# Mutating a minibinder against NADH-quinone oxidoreductase subunit C

The target is subunit C of NADH-quinone oxidoreductase, the enzyme also known as respiratory complex I, from Syntrophobacteraceae.

Target sequence: MSEQQTQAWLDELCAALPAGALLGRESFRGQHSLLVDPGLLVSVMKLLKDRGGFRYLADLTALDRLPREPRFLLVYHLWNHAERRLIRVKTEARGEPPTVLSVTALWTTANWHERECYDLFGVEFRGHPDLRRILTADGWVGHPLRKDYPTMGPPEVQNWVPPRYAPPAPAATPAGDEGAAS

Starting minibinder, 74 residues: GLDYNYFLSEVSDEDDDDVQIKLIVTFNDPGGAIIPVYMRVPKPKKEKDRRRLLTFKVKYKGKTIIIPVDVDLN

Predicted starting complex, target first:
Amino acid sequence: MSEQQTQAWLDELCAALPAGALLGRESFRGQHSLLVDPGLLVSVMKLLKDRGGFRYLADLTALDRLPREPRFLLVYHLWNHAERRLIRVKTEARGEPPTVLSVTALWTTANWHERECYDLFGVEFRGHPDLRRILTADGWVGHPLRKDYPTMGPPEVQNWVPPRYAPPAPAATPAGDEGAAS
Amino acid sequence: GLDYNYFLSEVSDEDDDDVQIKLIVTFNDPGGAIIPVYMRVPKPKKEKDRRRLLTFKVKYKGKTIIIPVDVDLN
């Protein structure tokens, strides 16, 4: 599908969004992003799923924008199999603690995605049925992917302590949390 | 054997010098797990620097699995 055809398709879909929900829109190198008002997130995401055909939540992550406020931006990657399209939806977490609405009502796999963001960034998801840590070890303090986490280097390049001195490795995926959808 | 699939996501803040990369690895064995792995890499300065070979280390069931991924950074 041409870039022009994709833009026209997105224009039509965005025109159906609730008033005030779409705060911004960006296309870069064929990647399309929608910035969405956090109070209207679930309404937008339901329309994208039901009318837009975005039935697969491929990823949810948080971006720590310290020192910018609001500090945390949530980024959702949604996939439409029929049209072979990927779209990004972005929304800001508000409040202390930083909070967004849960989308577990729309994609069952959001359950573990949201627990991951909570665990690693400390973003809370209002309406999540069982929000708790999933990757860090029991008793872990803080949220290790925050920019201001006390550290021995950035988490993604950290040389962790040899096994004999390290806490047990964080559980990658607890049993029973791989989501009904998979 | 350990069979798996993955999804790679790339996000960045305009004010940062690096890109946040996440590899979501899904293991397809009966006790299967979904394991996210994070990495931050420098933003490309030139078009030729956008292509990278990223190597992810994933521990699962006592094994370290090395996943090389060719990426084309935005």

The site spans the target strand carrying D59 and T61 and a helical surface with W112, E116 and L120. Target loops add the basic residues R29, R68 and K147.

All structures and outcomes here are computed predictions, with no experimental check. Each variant is compared with the template it is made from, the best design so far.

## M39Q

M39Q, in binder strand 3, leaves predicted affinity about the same. Neither methionine nor glutamine holds a contact with the target, which probably explains the tolerance. The starting design remains the template.

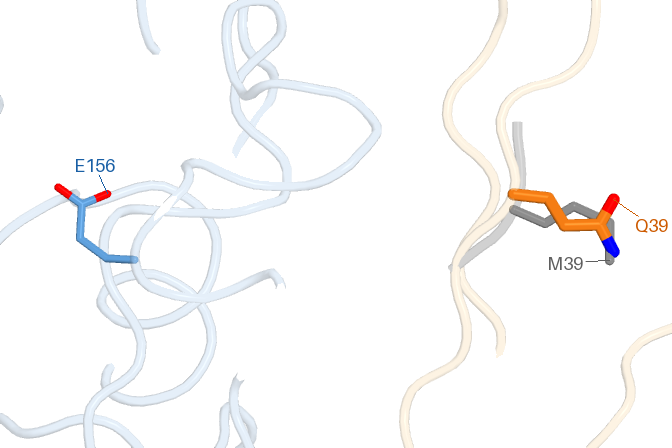
M39Q near target E156, with the old side chain gray, the new one orange and target residues blue. Throughout, dashed lines are the polar contacts of just the one model drawn; the discussion ignores those that don't recur across predictions.

## M39H and R50D

With M39H and the loop mutation R50D, predicted affinity is lower. Binder R50 lies against target R29 despite their like charges. Aspartate might seem a better partner, but it forms no lasting contact, and the binder moves. Position 39 stays off the interface, so the lost packing is a plausible, unisolated cause. Neither mutation is kept.

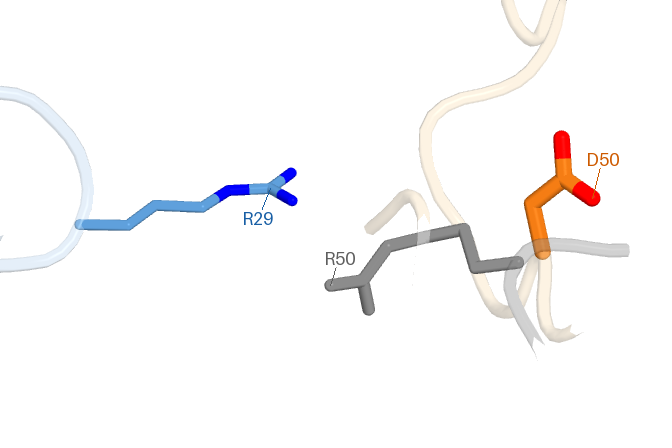
R50D beside target R29.

## I34S and E47W

I34S in strand 3 and E47W in a loop are together predicted to be harmless. Binder position 34 gives up target W112 and only grazes P167 and P168, while position 47 loses its salt bridge to target R29. Both old contacts appear dispensable here, but the template is unchanged.

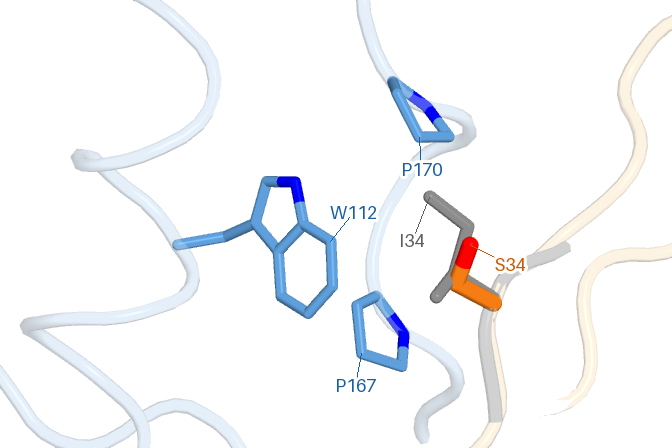
I34S with target W112, P167 and P170, the old binder overlaid on the new pose.

## S12F

S12F, in the loop after strand 1, is predicted to impair binding and is dropped. Like serine, phenylalanine only brushes target L63, so its ring adds bulk with little burial. The binder repositions, and its P36 loses contact with target L135.

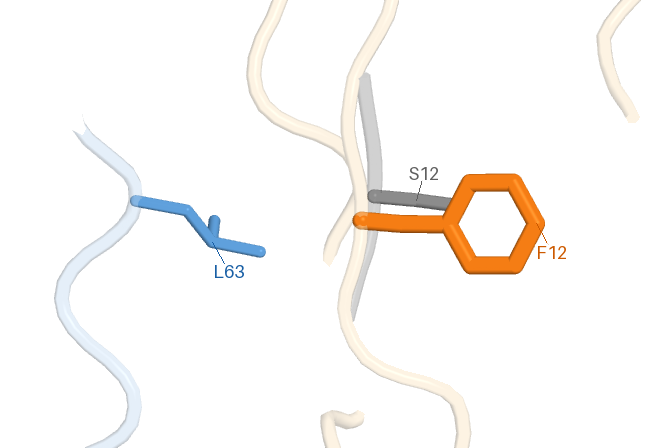
S12F next to target L63.

## G31N and P36Y

The variant with G31N and P36Y is expected to be a weaker binder and is set aside. Loop position 31 stays clear of the target, and tyrosine in strand 3 meets target E116 and L135 as proline does. However, the binder moves and its Y38 leaves target F121. Crowding by the larger ring or loss of the flexible glycine could be responsible.

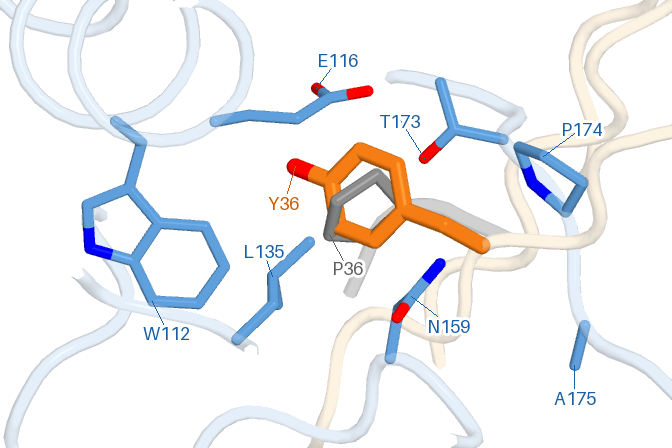
P36Y among target residues including W112, E116 and L135.

## V11M

Predicted affinity is far lower with V11M in strand 1. Valine rests on target T61 and V75, whereas methionine reaches L63 and V75. The binder is displaced, and its Q20 loses a hydrogen bond to target T61. This spot seems to suit a compact side chain, and valine stays.

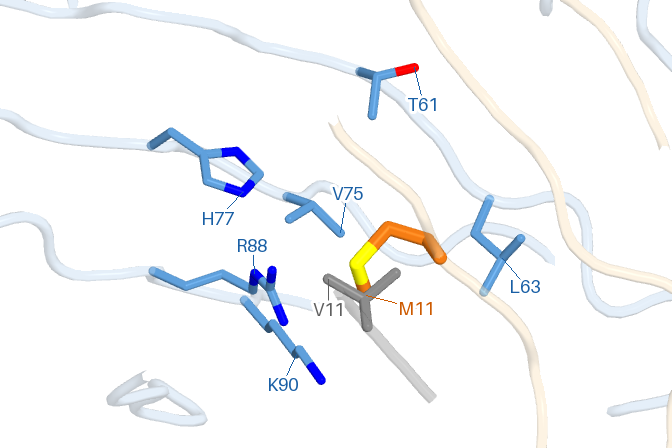
V11M with target T61, L63, V75 and their neighbors.

## F7K, V11A, I34V and Y38S

Combining F7K, V11A, I34V and Y38S is predicted to be very harmful. In the template, F7 lies on target A58, D59 and H77, V11 on T61 and V75, I34 on W112, and Y38 on a patch including L120 and F121. All four mutations remove hydrophobic bulk from strands 1 and 3, a likely cost, but the variant cannot be placed reliably and blame cannot be divided. The template stands.

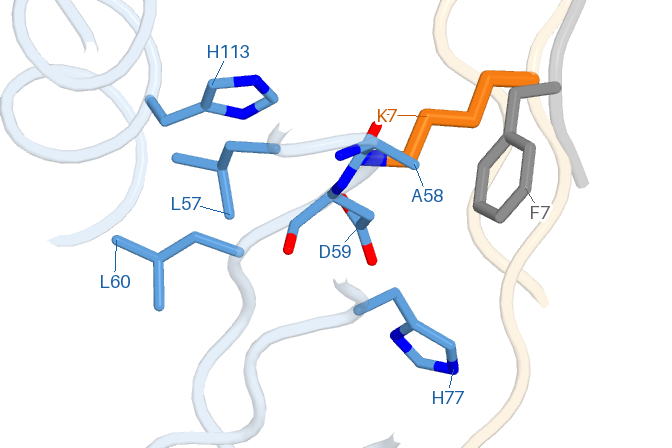
F7K near target A58, D59 and H77, the variant overlaid on the earlier pose.

## S12I

S12I is expected to give a much weaker binder and is discarded. Isoleucine, like serine, only skims target L63, but its neighbors suffer: binder V11 leaves target T61, and binder D13 trades target R65 and R68 for a salt bridge to K147. Together with S12F, this suggests that larger hydrophobic residues disturb the loop.

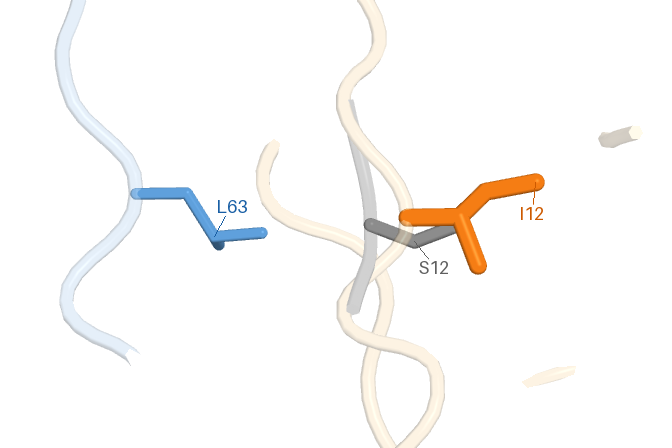
S12I next to target L63.

## I35V and R40E

I35V and R40E, both in strand 3, are predicted to impair binding severely. Neither original residue steadily touches the target, and the variant has no dependable placement, so contacts do not explain the result. Both mutations are dropped.

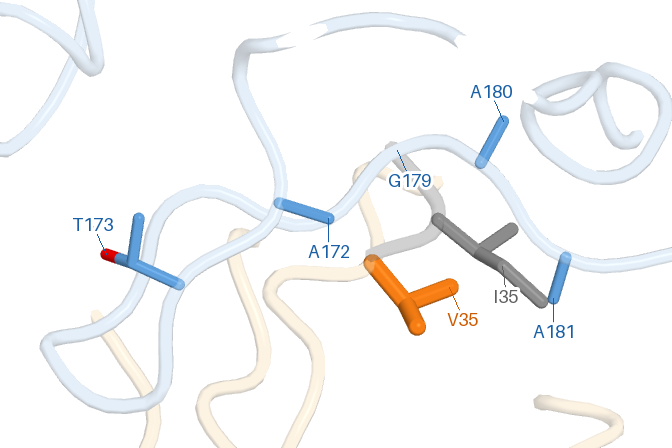
I35V with target A172, T173 and G179 through A181.

## T26H

With T26H in strand 2, predicted affinity is higher. Threonine makes no consistent contact, while the longer histidine just reaches target Y56. A light contact between two rings may help, though it is a thin explanation. This variant becomes the template.

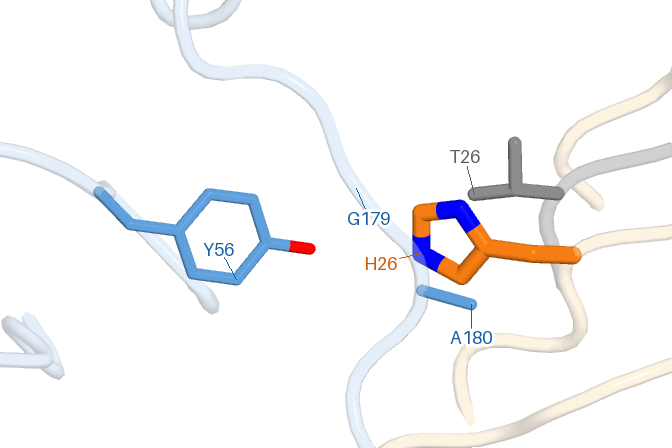
T26H with target Y56, G179 and A180.

## S9R and N74E

S9R in strand 1 and N74E at the C-terminus give far lower predicted affinity. Arginine lies against target D59 and H77 but lacks serine's hydrogen bond to D59. The binder moves and its F7 loses target A58, D59 and H77, suggesting that arginine crowds out the ring. Binder position 74 swaps a hydrogen bond to target Q31 for a salt bridge to R88, evidently too little to compensate. Neither mutation is kept.

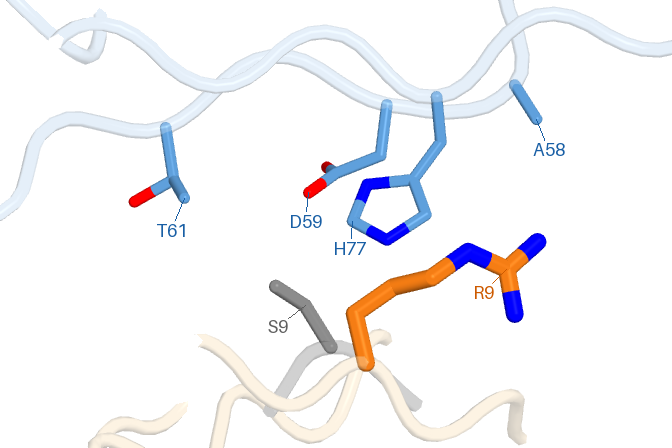
S9R with target A58, D59, T61 and H77.

## I24L, P36S, M39Q and R51K

Together, I24L, P36S, M39Q and R51K are predicted to improve binding. In strand 2, position 24 moves from target D59 to W112, a more natural partner for a hydrophobic side chain. Binder S36 hydrogen-bonds to target E116, which proline only rests against. As the binder resettles, its Y38 stops leaning on E116 and gains a hydrogen bond to target T61.

Binder positions 39 and 51 remain out of contact, so I24L and P36S are the likelier contributors, though neither is tested alone. All four enter the template.

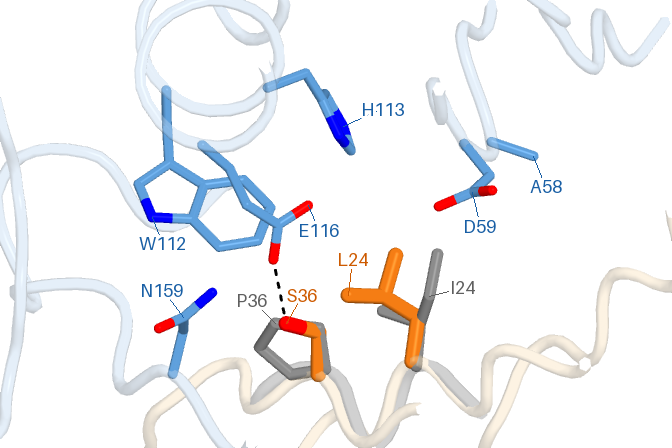
I24L and P36S near target D59, W112 and E116, the old binder overlaid on the new pose.

## V11Q, Q20N, D72Q and L73F

The variant carrying V11Q, Q20N, D72Q and L73F is expected to be a far weaker binder and is rejected. Its placement is uncertain, so only the old contacts offer clues. V11Q puts a polar group where valine meets target L63 and V75. Q20N shortens a side chain that hydrogen-bonds to target T61 and the A62 backbone, and D72Q removes the charge paired with target R29. Any of these could matter, while binder L73 only grazes R29.

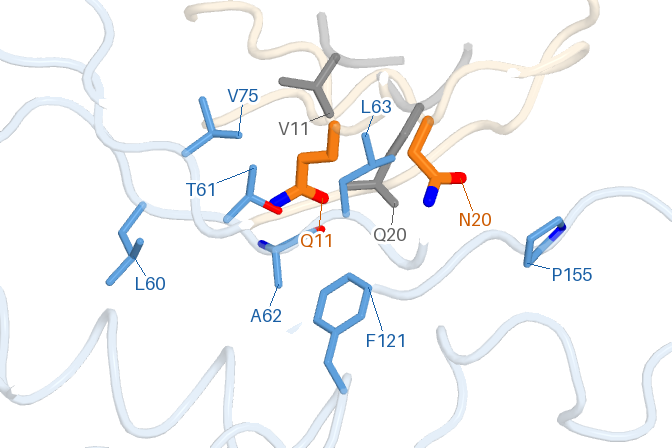
V11Q and Q20N near target T61, A62, L63 and V75, the variant overlaid on the earlier pose.

## E10Q and N74Q

E10Q in strand 1 with N74Q is predicted to be helpful, and both join the template. Binder Q10 keeps the backbone hydrogen bond to target R88 and adds one to D177. Nearby, binder L8 now pairs backbone to backbone with A175 and D177 in the target's C-terminal tail. Removing a negative charge may let this acidic tail lie along strand 1. Binder Q74 touches target F28 more lightly than asparagine does, and its share is unknown.

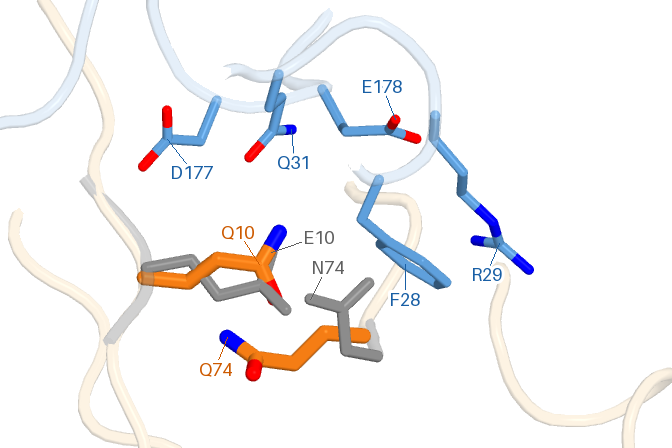
N74Q and E10Q with target F28, R29, Q31, D177 and E178.

## I34F, Y38F, K59R and V69I

Predicted affinity is lower with I34F, Y38F, K59R and V69I, so the template stays. Lacking a hydroxyl, binder F38 cannot hydrogen-bond to target T61, and it also leaves F121. Binder F34 exchanges target W112 for P167, R59 keeps the backbone bond to target Q158, and I69 loses a faint contact with target A180. Strand 1 also releases part of the tail. The missing hydroxyl is one of several possible causes.

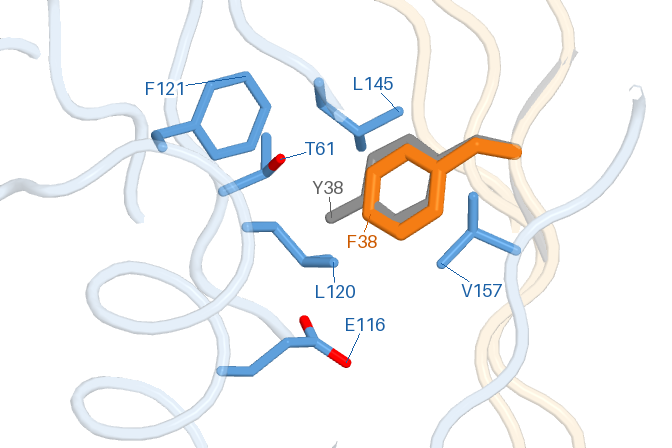
Y38F among target residues including T61, L120, F121 and L145.

## F7I, S9K, H26W and R50Y

F7I, S9K, H26W and R50Y are jointly predicted to be very harmful, and none is kept. No reliable complex emerges. The mutations remove the binder ring lying on target A58, D59 and H77, replace the hydroxyl bonded to D59, and alter the residues touching target A169 and R29. As with S9R, a long basic side chain may fit position 9 poorly, but neither variant isolates it.

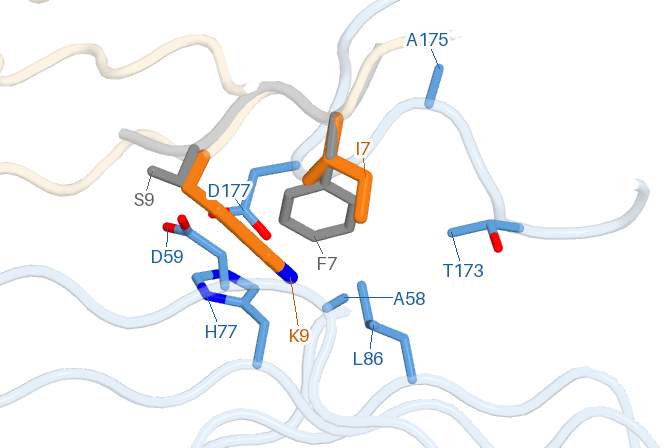
F7I and S9K near target A58, D59, H77 and L86, the variant overlaid on the earlier pose.

## The final design

The best design carries E10Q, I24L, T26H, P36S, M39Q, R51K and N74Q. Its predicted affinity is far higher than the starting design's, and its interface is modelled with confidence.

Final sequence: GLDYNYFLSQVSDEDDDDVQIKLLVHFNDPGGAIISVYQRVPKPKKEKDRKRLLTFKVKYKGKTIIIPVDVDLQ

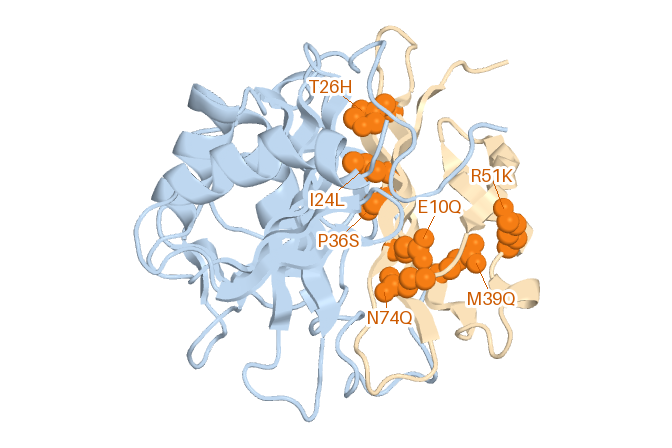
The final complex, with the target pale blue, the binder pale orange and side chains that differ from the start as orange spheres.

## What this target wants

The predictions favor a binder whose first three strands combine hydrophobic packing with well-placed polar groups. Binder F7 supplies a ring over target A58 and H77, V11 a compact side chain against V75, and L24 a hydrophobic partner for W112. Binder Y38 offers both a ring for target L120, F121 and L145 and a hydroxyl for T61.

Small hydroxyl residues at binder positions 9 and 36 appear to suit target D59 and E116, while binder Q20 reaches T61 and A62. Binder K22 bridges those two acids, and the acidic loop at 13 to 16 pairs with target R68 and K147, though no variant mutates these residues. The predictions also favor histidine at binder position 26 and, alongside N74Q, a neutral glutamine at 10, with the target's tail lying against strand 1.

They disfavor methionine at binder position 11 and large hydrophobic residues at 12. Less certainly, since the evidence comes from combined mutations, they argue against long basic residues at 9 and against replacing F7 or Y38. Charge matching alone is a poor guide: variants with R50D or S9R put an opposite charge near a charged target residue, yet have lower predicted affinity.